# A Three-Helix Minibinder on a Sigma-70 Factor

The target is the RNA polymerase sigma-70 factor from Prolixibacteraceae, possibly one domain of it. Sigma factors guide bacterial RNA polymerase to promoters.

Target sequence: MEFPANNELISQIKKGEYKAFEVLFGRFWERLYAFSFKMTSDRELSQNIVQDIFIDVWERRHVLEIRNIESYLFKAVKFQVFNYYRDRKMNREVLQDRFEDYTLEHQEKLNHDLLSRLEESLRKLPEKRGVIFRMSKIQNLPVDEIACQLNLSRQTVKNQLSQAFKQLKADLHES

The binder is a 77-residue minibinder made of three helices.

Starting design: SMTPDEYFQLLREAKRRYKRRLAEARRRGDREGERRAREEYVRENERITREYYRSLGLEAQRGFVYIPLLHEILYEQ

Predicted structure:
């Protein structure tokens, strides 16, 4: 099974075709975010790096020379992460260690396995707890909104979230 | 459905609002306000991106939600 070849996708993006950009975004956004987050453990930084890369690809599409889009995108993430920490005077050895320990293939296999385990663990939550957890952590709703929608107290919602997190933590730490 | 230009405009607007709130909190020396502004920006940015995914008809690709969540579960005490 194959989607458009990478060089065809790049060519279509250079012509300004929205659909080609949408395919690129759907194919790579999650992977680039996961990569950036693994290296930074920083949600804000990871969001900013990934969105800046996609903005750059779209806005500079006419002048970019991209031979391999996957390599280009992951290299762009590495470059942005390196520059961020270098500009904040992080020790050179620490920076080098972060980049030496990573391989793309290994990281993506680990992410796939962990996502599958998380989904399984979520299914094990009691129904009420699972609903509240998904509203909070997947839909990103604040506690007050969850309490309002479910006609529950704020304390009940907070207690359910706390217990959900505790249960998931126990499940995922036991392989 | 949402175009790339519309998506990027929403992201820029969210970042602009965040920068204003952050600057205001810093002028007051309000470190908790800085933290809240950052958290709200992260949440808003994730919402906008999820909306874009939905507008494209994509199945939930959940890495941007699940990877930070996995980090909280696996690495934070």
């Amino acid at each position: 099974m194959e989607f458009p070849a990478n060089n065809e996708l790049i060519s279509q993006i250079k012509k300004g075709e929205y659909k080609a950009f949408e395919v690129l975004f759907g194919r790579f956004w999650e992977r680039l975010y996961a990569f950036s987050f693994k290296m930074t453990s920083d949600r804000e930084l990871s969001q900013n790096i990934v969105q800046d890369i996609f903005i750059d690809v779209w806005e500079r599409r006419h002048v970019l020379e991209i031979r391999n889009i996957e390599s280009y995108l992951f290299k762009a993430v590495k470059f942005q992460v390196f520059n961020y920490y270098r500009d904040r005077k992080m020790n050179r050895e620490v920076l080098q260690d972060r980049f030496e320990d990573y391989t793309l293939e290994h990281q993506e296999k680990l992410n796939h396995d962990l996502l599958s385990r998380l989904e399984e663990s979520l299914r094990k939550l009691p129904e009420k707890r699972g609903v509240i957890f998904r509203m909070s952590k997947i839909q990103n709703l604040p506690v007050d909104e969850i309490a309002c929608q479910l006609n529950l107290s704020r304390q009940t919602v907070k207690n359910q979230l706390s217990q959900a997190f505790k249960q998931l933590k126990a499940d995922l730490h036991e392989s | 459905s949402m175009t790339p230009d519309e998506y990027f405009q929403l992201l820029r607007e969210a970042k602009r609002r965040y920068k204003r709130r952050l600057a205001e909190a810093r002028r007051r020396g309000d470190r908790e306000g800085e933290r809240r502004a950052r958290e709200e920006y992260v949440r808003e940015n994730e919402r906008i991106t999820r909306e874009y995914y939905r507008s494209l008809g994509l199945e939930a690709q959940r890495g941007f939600v699940y990877i930070p969540l996995l980090h909280e579960i696996l690495y934070e005490q």

Everything said here about structure and binding is inferred by computation; none of it has been observed in an experiment.

How does the starting design sit? Its first helix places P4 and F8 among the target's Y18, F21, F54, I55 and W58, while R12 pairs with E59. The second helix runs past R43, E44 and Q47, with Y53 against F25 and W29. The third helix lays I67, L70 and I73 along a largely nonpolar groove that includes A34, L114, L115, L118 and L172. Each trial below is compared with the baseline, meaning the best design so far.

## The first helix

Problem: In the baseline, the binder's P4 rests against the target's Y18 and F21. What does P4Y do to binding?

Solution: It is predicted to weaken binding greatly, so the baseline stays. The model finds no reliable placement for Y4, so its contacts cannot be read. Tyrosine is much larger than proline, and it may simply be too bulky for this spot.

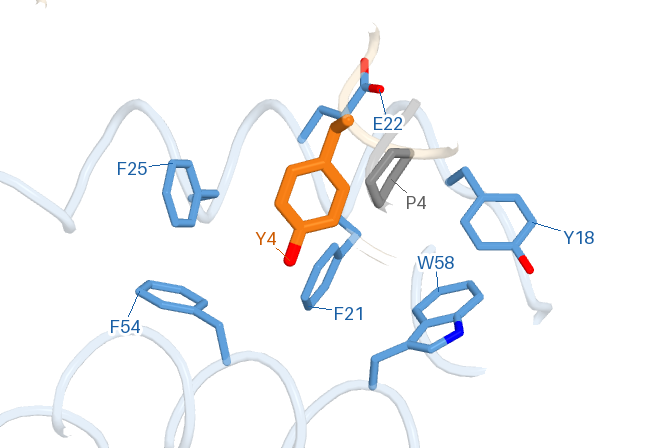
Close-up of P4Y, with the old side chain gray, the new one orange and the target's Y18, F21, E22, F25, F54 and W58 blue. The close-ups each come from a single predicted structure, whose polar contacts are dashed; the text goes by what most predictions agree on, which may be fewer bonds.

Problem: F8 sits among the target's F21, F54, I55 and W58, and Y53 lies against F25 and W29. Characterise the binding outcome of F8Q and Y53E, made together.

Solution: Severely impaired binding, by prediction; neither edit is kept. Neither new side chain has a dependable modelled position. Both edits put polar groups where aromatic ones met nonpolar surface, which probably hurts, but the trial cannot say how much each contributes.

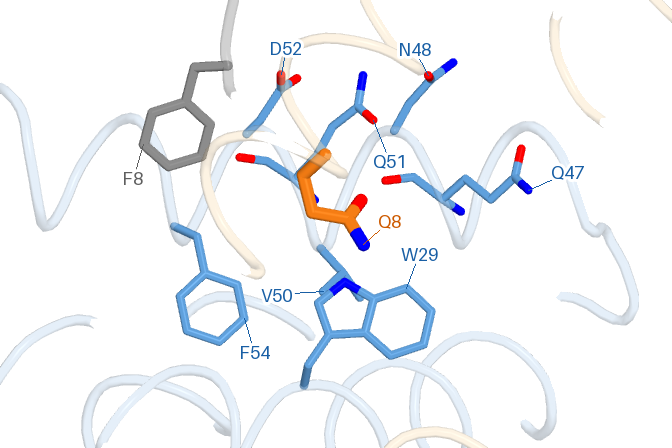
Close-up of F8Q, laid onto the earlier design's pose, with the target's W29, Q47, N48, V50, Q51, D52 and F54.

Problem: Y7 lies against the target's F25. Does the Y7E variant bind more tightly or more loosely than the baseline?

Solution: Far more loosely, according to the prediction, and the baseline is unchanged. E7 cannot be placed with confidence. The likely reason is that a charged side chain is a poor replacement for an aromatic one beside a phenylalanine.

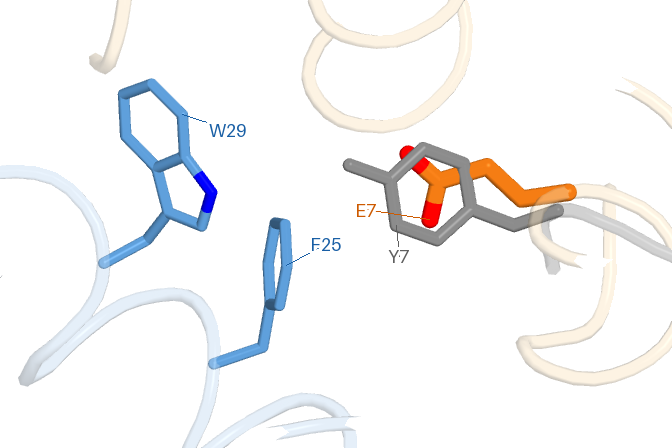
Close-up of Y7E, laid onto the earlier design's pose, with the target's F25 and W29.

## The second helix, and back to the first

Problem: E46 forms a salt bridge with the target's R43, and L56 rests on E22. What do E46S and L56R, made together, do to binding?

Solution: They are expected to weaken it greatly, and the baseline stands. S46 hydrogen-bonds to Q47 instead of pairing with R43, while R56 gains a salt bridge with E22. V42 also loses its backbone hydrogen bond to Q47. One salt bridge is exchanged for another, so the contacts do not explain so large a drop.

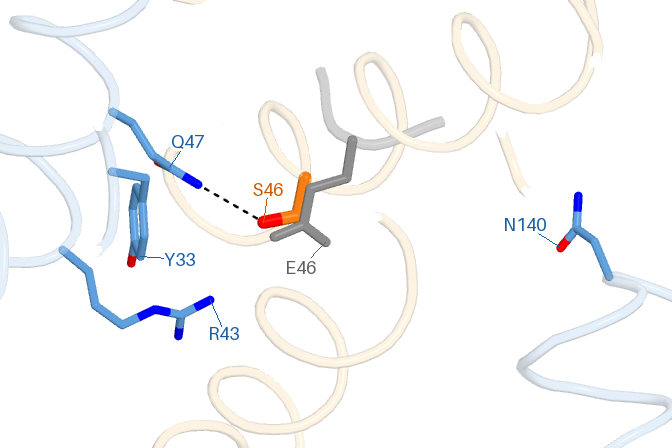
Close-up of E46S, with the target's Y33, R43, Q47 and N140.

Problem: F8 still fills its place among F21, F54, I55 and W58. Characterise the binding outcome of F8R, made alone.

Solution: Strongly impaired binding is predicted, and F8 remains in the baseline. The model gives R8 no trustworthy position. A positive charge probably suits this mostly aromatic, nonpolar patch badly.

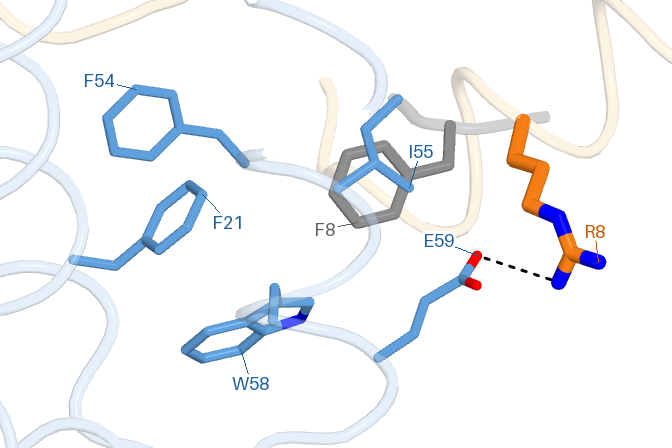
Close-up of F8R, with the target's F21, F54, I55, W58 and E59.

Problem: F8 has the same four neighbours, and L70, on the third helix, touches L114, L115 and L118. Does the variant with F8Y and L70I bind more tightly or more loosely than the baseline?

Solution: Much more loosely, the model suggests, so both edits are dropped. Y8 keeps F21, F54 and I55 but no longer touches W58; I70 keeps all three leucines. The added polar hydroxyl of tyrosine may be unwelcome at position 8, though the pairing leaves the blame unsettled.

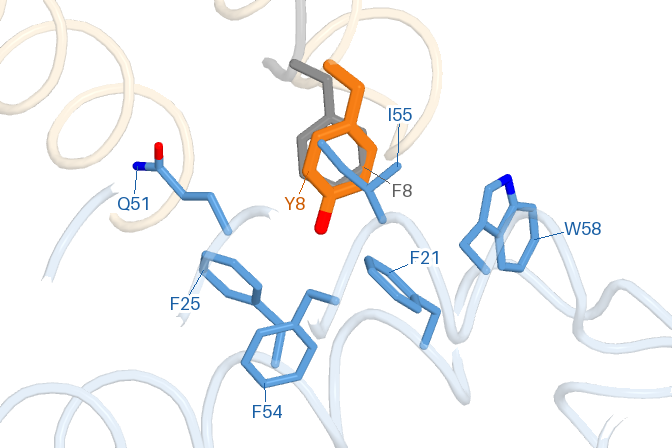
Close-up of F8Y, with the target's F21, F25, Q51, F54, I55 and W58.

Problem: M2, in the loop before the first helix, has only a marginal contact with the target's E22. What does M2N do to binding?

Solution: Nothing notable; predicted binding holds steady, and the baseline is kept as it was. N2 has the same marginal contact with E22. A residue that does so little at the interface probably has little to lose.

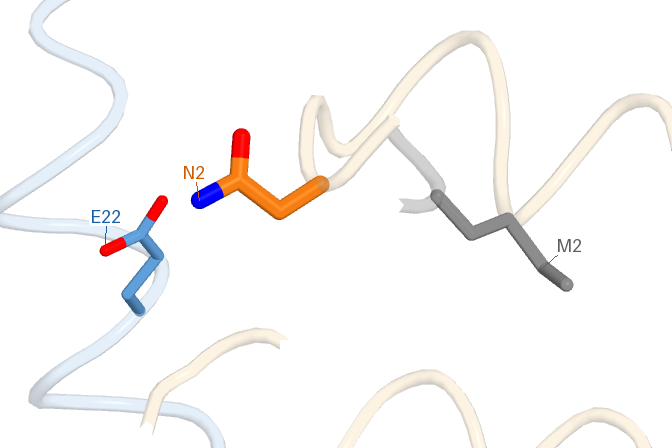
Close-up of M2N, with the target's E22.

Problem: P4 touches Y18 and F21, and P68, on the third helix, touches Y33, F37 and R43. Characterise the binding outcome of P4E and P68D, made together.

Solution: Badly impaired binding, by prediction; the baseline does not move. Neither acidic residue is placed reliably. Both edits bring negative charge to aromatic neighbours, a likely handicap, although P68 also has R43 nearby and the two effects cannot be separated.

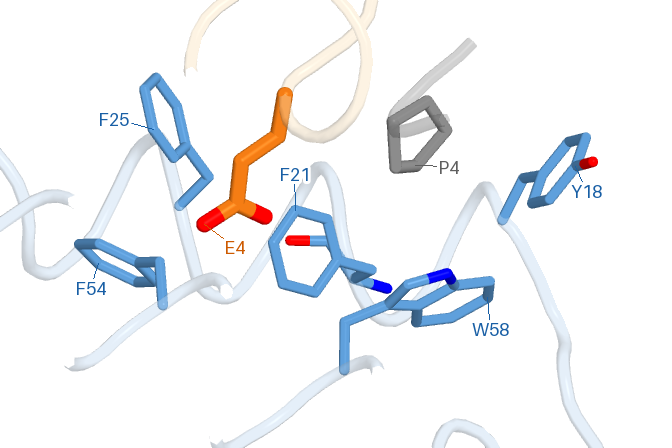
Close-up of P4E, laid onto the earlier design's pose, with the target's Y18, F21, F25, F54 and W58.

## The second helix and the start of the third

Problem: Y53 lies against F25 and W29, while A60, at the start of the third helix, has no steady contact with the target. Does the variant with Y53M and A60Y bind more tightly or more loosely than the baseline?

Solution: More tightly, by prediction, and both edits enter the baseline. M53 keeps W29 but gives up F25, and Y60 gains a hydrogen bond to R43. Elsewhere, F64 reaches Q47 and L69 reaches F165. The new polar contact from Y60 may help, but this trial does not isolate it.

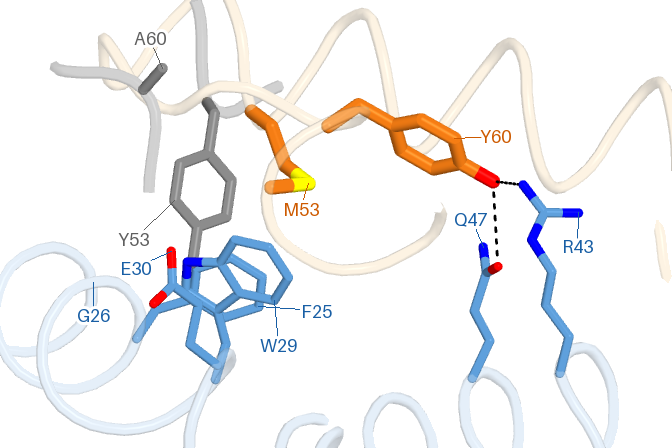
Close-up of Y53M and A60Y, with the target's F25, G26, W29, E30, R43 and Q47.

Problem: S1 has no steady contact with the target, and R38 forms a salt bridge with E44. What do S1P and R38F, made together, do to binding?

Solution: They are predicted to strengthen it, and both join the baseline. P1 still touches nothing steadily. F38 rests against E44 without the salt bridge, while Y7, N45 and R50 gain hydrogen bonds to Q51, N48 and the backbone of I138. Those gains may outweigh the lost charge pair, but neither edit can be credited alone.

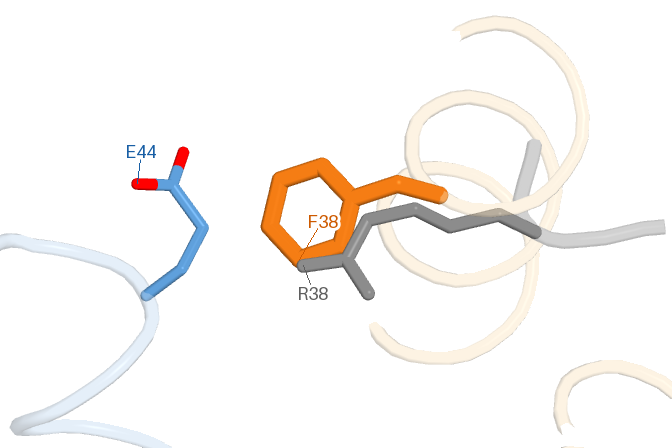
Close-up of R38F, with the target's E44.

## The third helix

Problem: L70 is surrounded by the target's L114, L115 and L118. Characterise the binding outcome of L70T.

Solution: Severely impaired binding is expected, so L70 stays. T70 makes no steady contact, and the whole binder shifts in the model. Threonine is smaller and more polar than leucine, so it probably fills this leucine-lined site poorly.

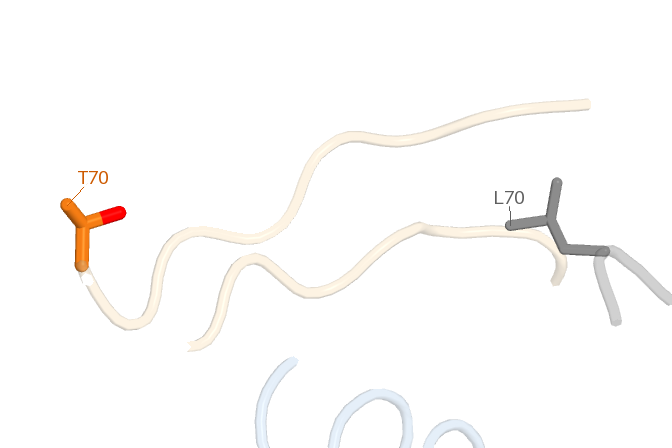
Close-up of L70T, with the old binder laid onto the new pose and no target residue close enough to be drawn.

Problem: D5 hydrogen-bonds to Y18 and W58, and L70 touches L114, L115 and L118. Does the variant with D5E and L70F bind more tightly or more loosely than the baseline?

Solution: Far more loosely, the prediction says, and the baseline holds. E5 keeps its hydrogen bond to Y18 but only rests against W58. F70 swaps L115 for L172, and L74 loses L114. The bulkier ring may crowd the groove, though D5E could share the cost.

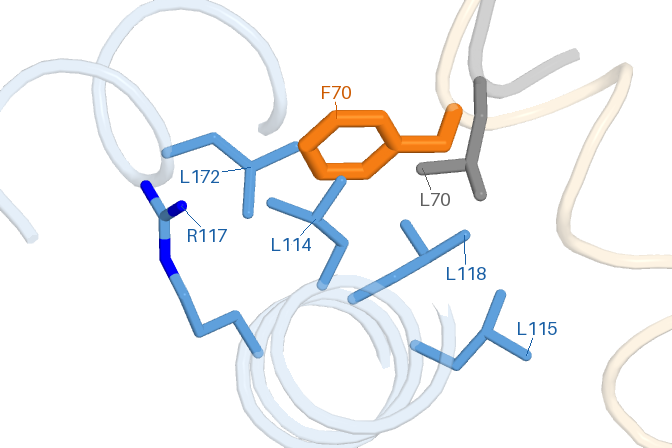
Close-up of L70F, with the target's L114, L115, R117, L118 and L172.

Problem: Y60 now hydrogen-bonds to the target's Q47. What does Y60A do to binding?

Solution: It is predicted to weaken binding, and Y60 is retained. A60 has no steady contact. Hydrogen bonds from Y7 to Q51 and N45 to N48 also disappear, as does the salt bridge between K15 and D52. Alanine cannot replace the polar contact tyrosine makes, which probably accounts for part of the loss.

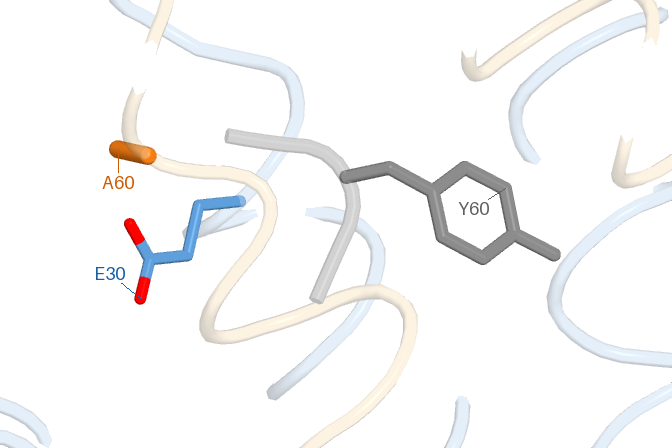
Close-up of Y60A, with the old binder laid onto the new pose and the target's E30.

Problem: I67 touches the target's Y33, A34, F37 and L115. Characterise the binding outcome of I67Y.

Solution: Improved binding, by prediction, and Y67 becomes part of the baseline. It touches E30, Y33, A34, N111 and L115, and adds a hydrogen bond to E30, while giving up F37. Tyrosine probably suits this mixed site because it offers both an aromatic surface and a polar group.

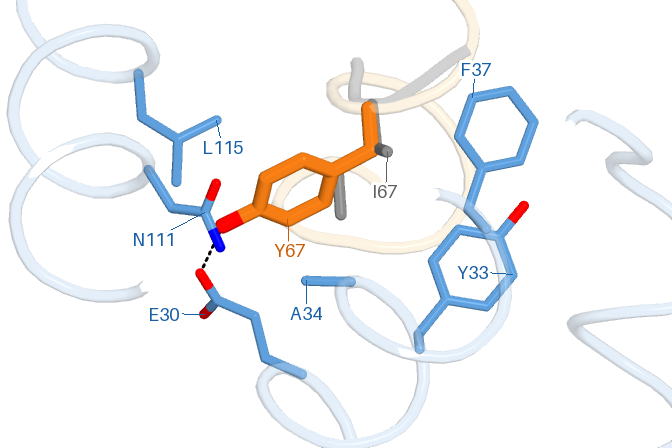
Close-up of I67Y, with the target's E30, Y33, A34, F37, N111 and L115.

## Across the three helices

Problem: L11, on the first helix, rests against the target's Q51. Does the L11F variant bind more tightly or more loosely than the baseline?

Solution: More loosely, by prediction, so L11 remains. F11 still touches Q51, but N45 loses hydrogen bonds to Q47 and N48, and P4 loses W58. The larger ring may disturb its surroundings without adding a useful contact.

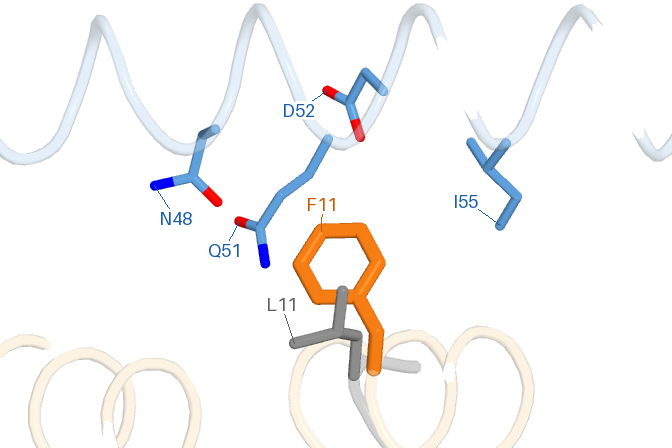
Close-up of L11F, with the target's N48, Q51, D52 and I55.

Problem: F38 rests against E44, and L69 touches L118, F133 and F165. What do F38H and L69Y, made together, do to binding?

Solution: They are expected to weaken it greatly, and neither is carried forward. H38 hydrogen-bonds to E44. Y69 keeps L118 and F133, loses F165 and gains K137 and I138. Hydrogen bonds from N45 to N48 and E46 to N140 vanish. With contacts both won and lost, the size of the drop remains unexplained.

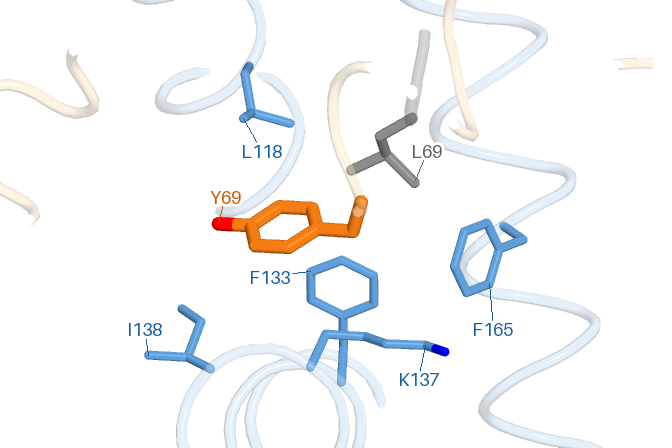
Close-up of L69Y, with the target's L118, F133, K137, I138 and F165.

Problem: D5 hydrogen-bonds to Y18 and W58, and L58, in the loop between the second and third helices, touches F25 and G26. Characterise the binding outcome of D5I and L58K, made together.

Solution: Severely impaired binding is predicted, and the baseline is unchanged. Neither new residue has a reliable position. Isoleucine's side chain cannot hydrogen-bond as aspartate's does, and lysine brings charge to a nonpolar contact; either change could be responsible.

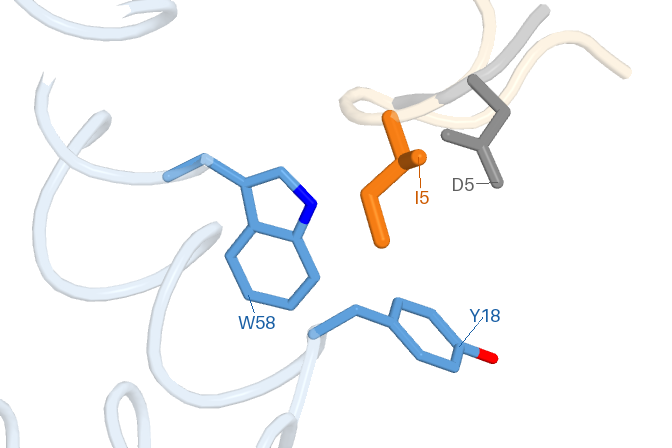
Close-up of D5I, with the target's Y18 and W58.

## The final design and what the target wants

The overall best is the baseline after I67Y. It differs from the start by S1P, R38F, Y53M, A60Y and I67Y, and is predicted to bind far better.

Final design: PMTPDEYFQLLREAKRRYKRRLAEARRRGDREGERRAFEEYVRENERITREYMRSLGLEYQRGFVYYPLLHEILYEQ

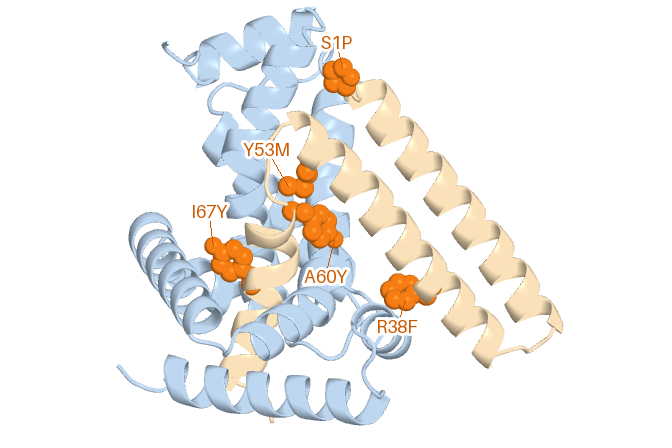
The whole final complex, with the target pale blue, the binder pale orange and the side chains that differ from the start shown as orange spheres.

What does this target want from a binder? At its aromatic patch of F21, F54, I55 and W58, the predictions favor phenylalanine at binder position 8. Arginine fails there alone, and glutamine and tyrosine fail in company. Nearby, they favor keeping the compact P4 and avoiding glutamate at position 7. D5 looks worth keeping for its hydrogen bonds to Y18 and W58, but both edits to it came with others.

Along the leucine-lined groove, position 70 appears to need leucine. Threonine fails alone; isoleucine and phenylalanine fail only in pairs, so their own costs are less certain.

Where nonpolar surface meets polar groups, tyrosine is favored. Y67 helps on its own beside E30, and removing Y60 costs predicted binding. M53 and F38 belong to successful pairs, so their separate worth is unknown. L11 is better left alone than enlarged to phenylalanine, while position 2 tolerates asparagine.

Above all, the predictions favor avoiding charged side chains against the aromatic patches. They also advise against judging an edit by its own contacts alone, since several large losses here are not explained by them.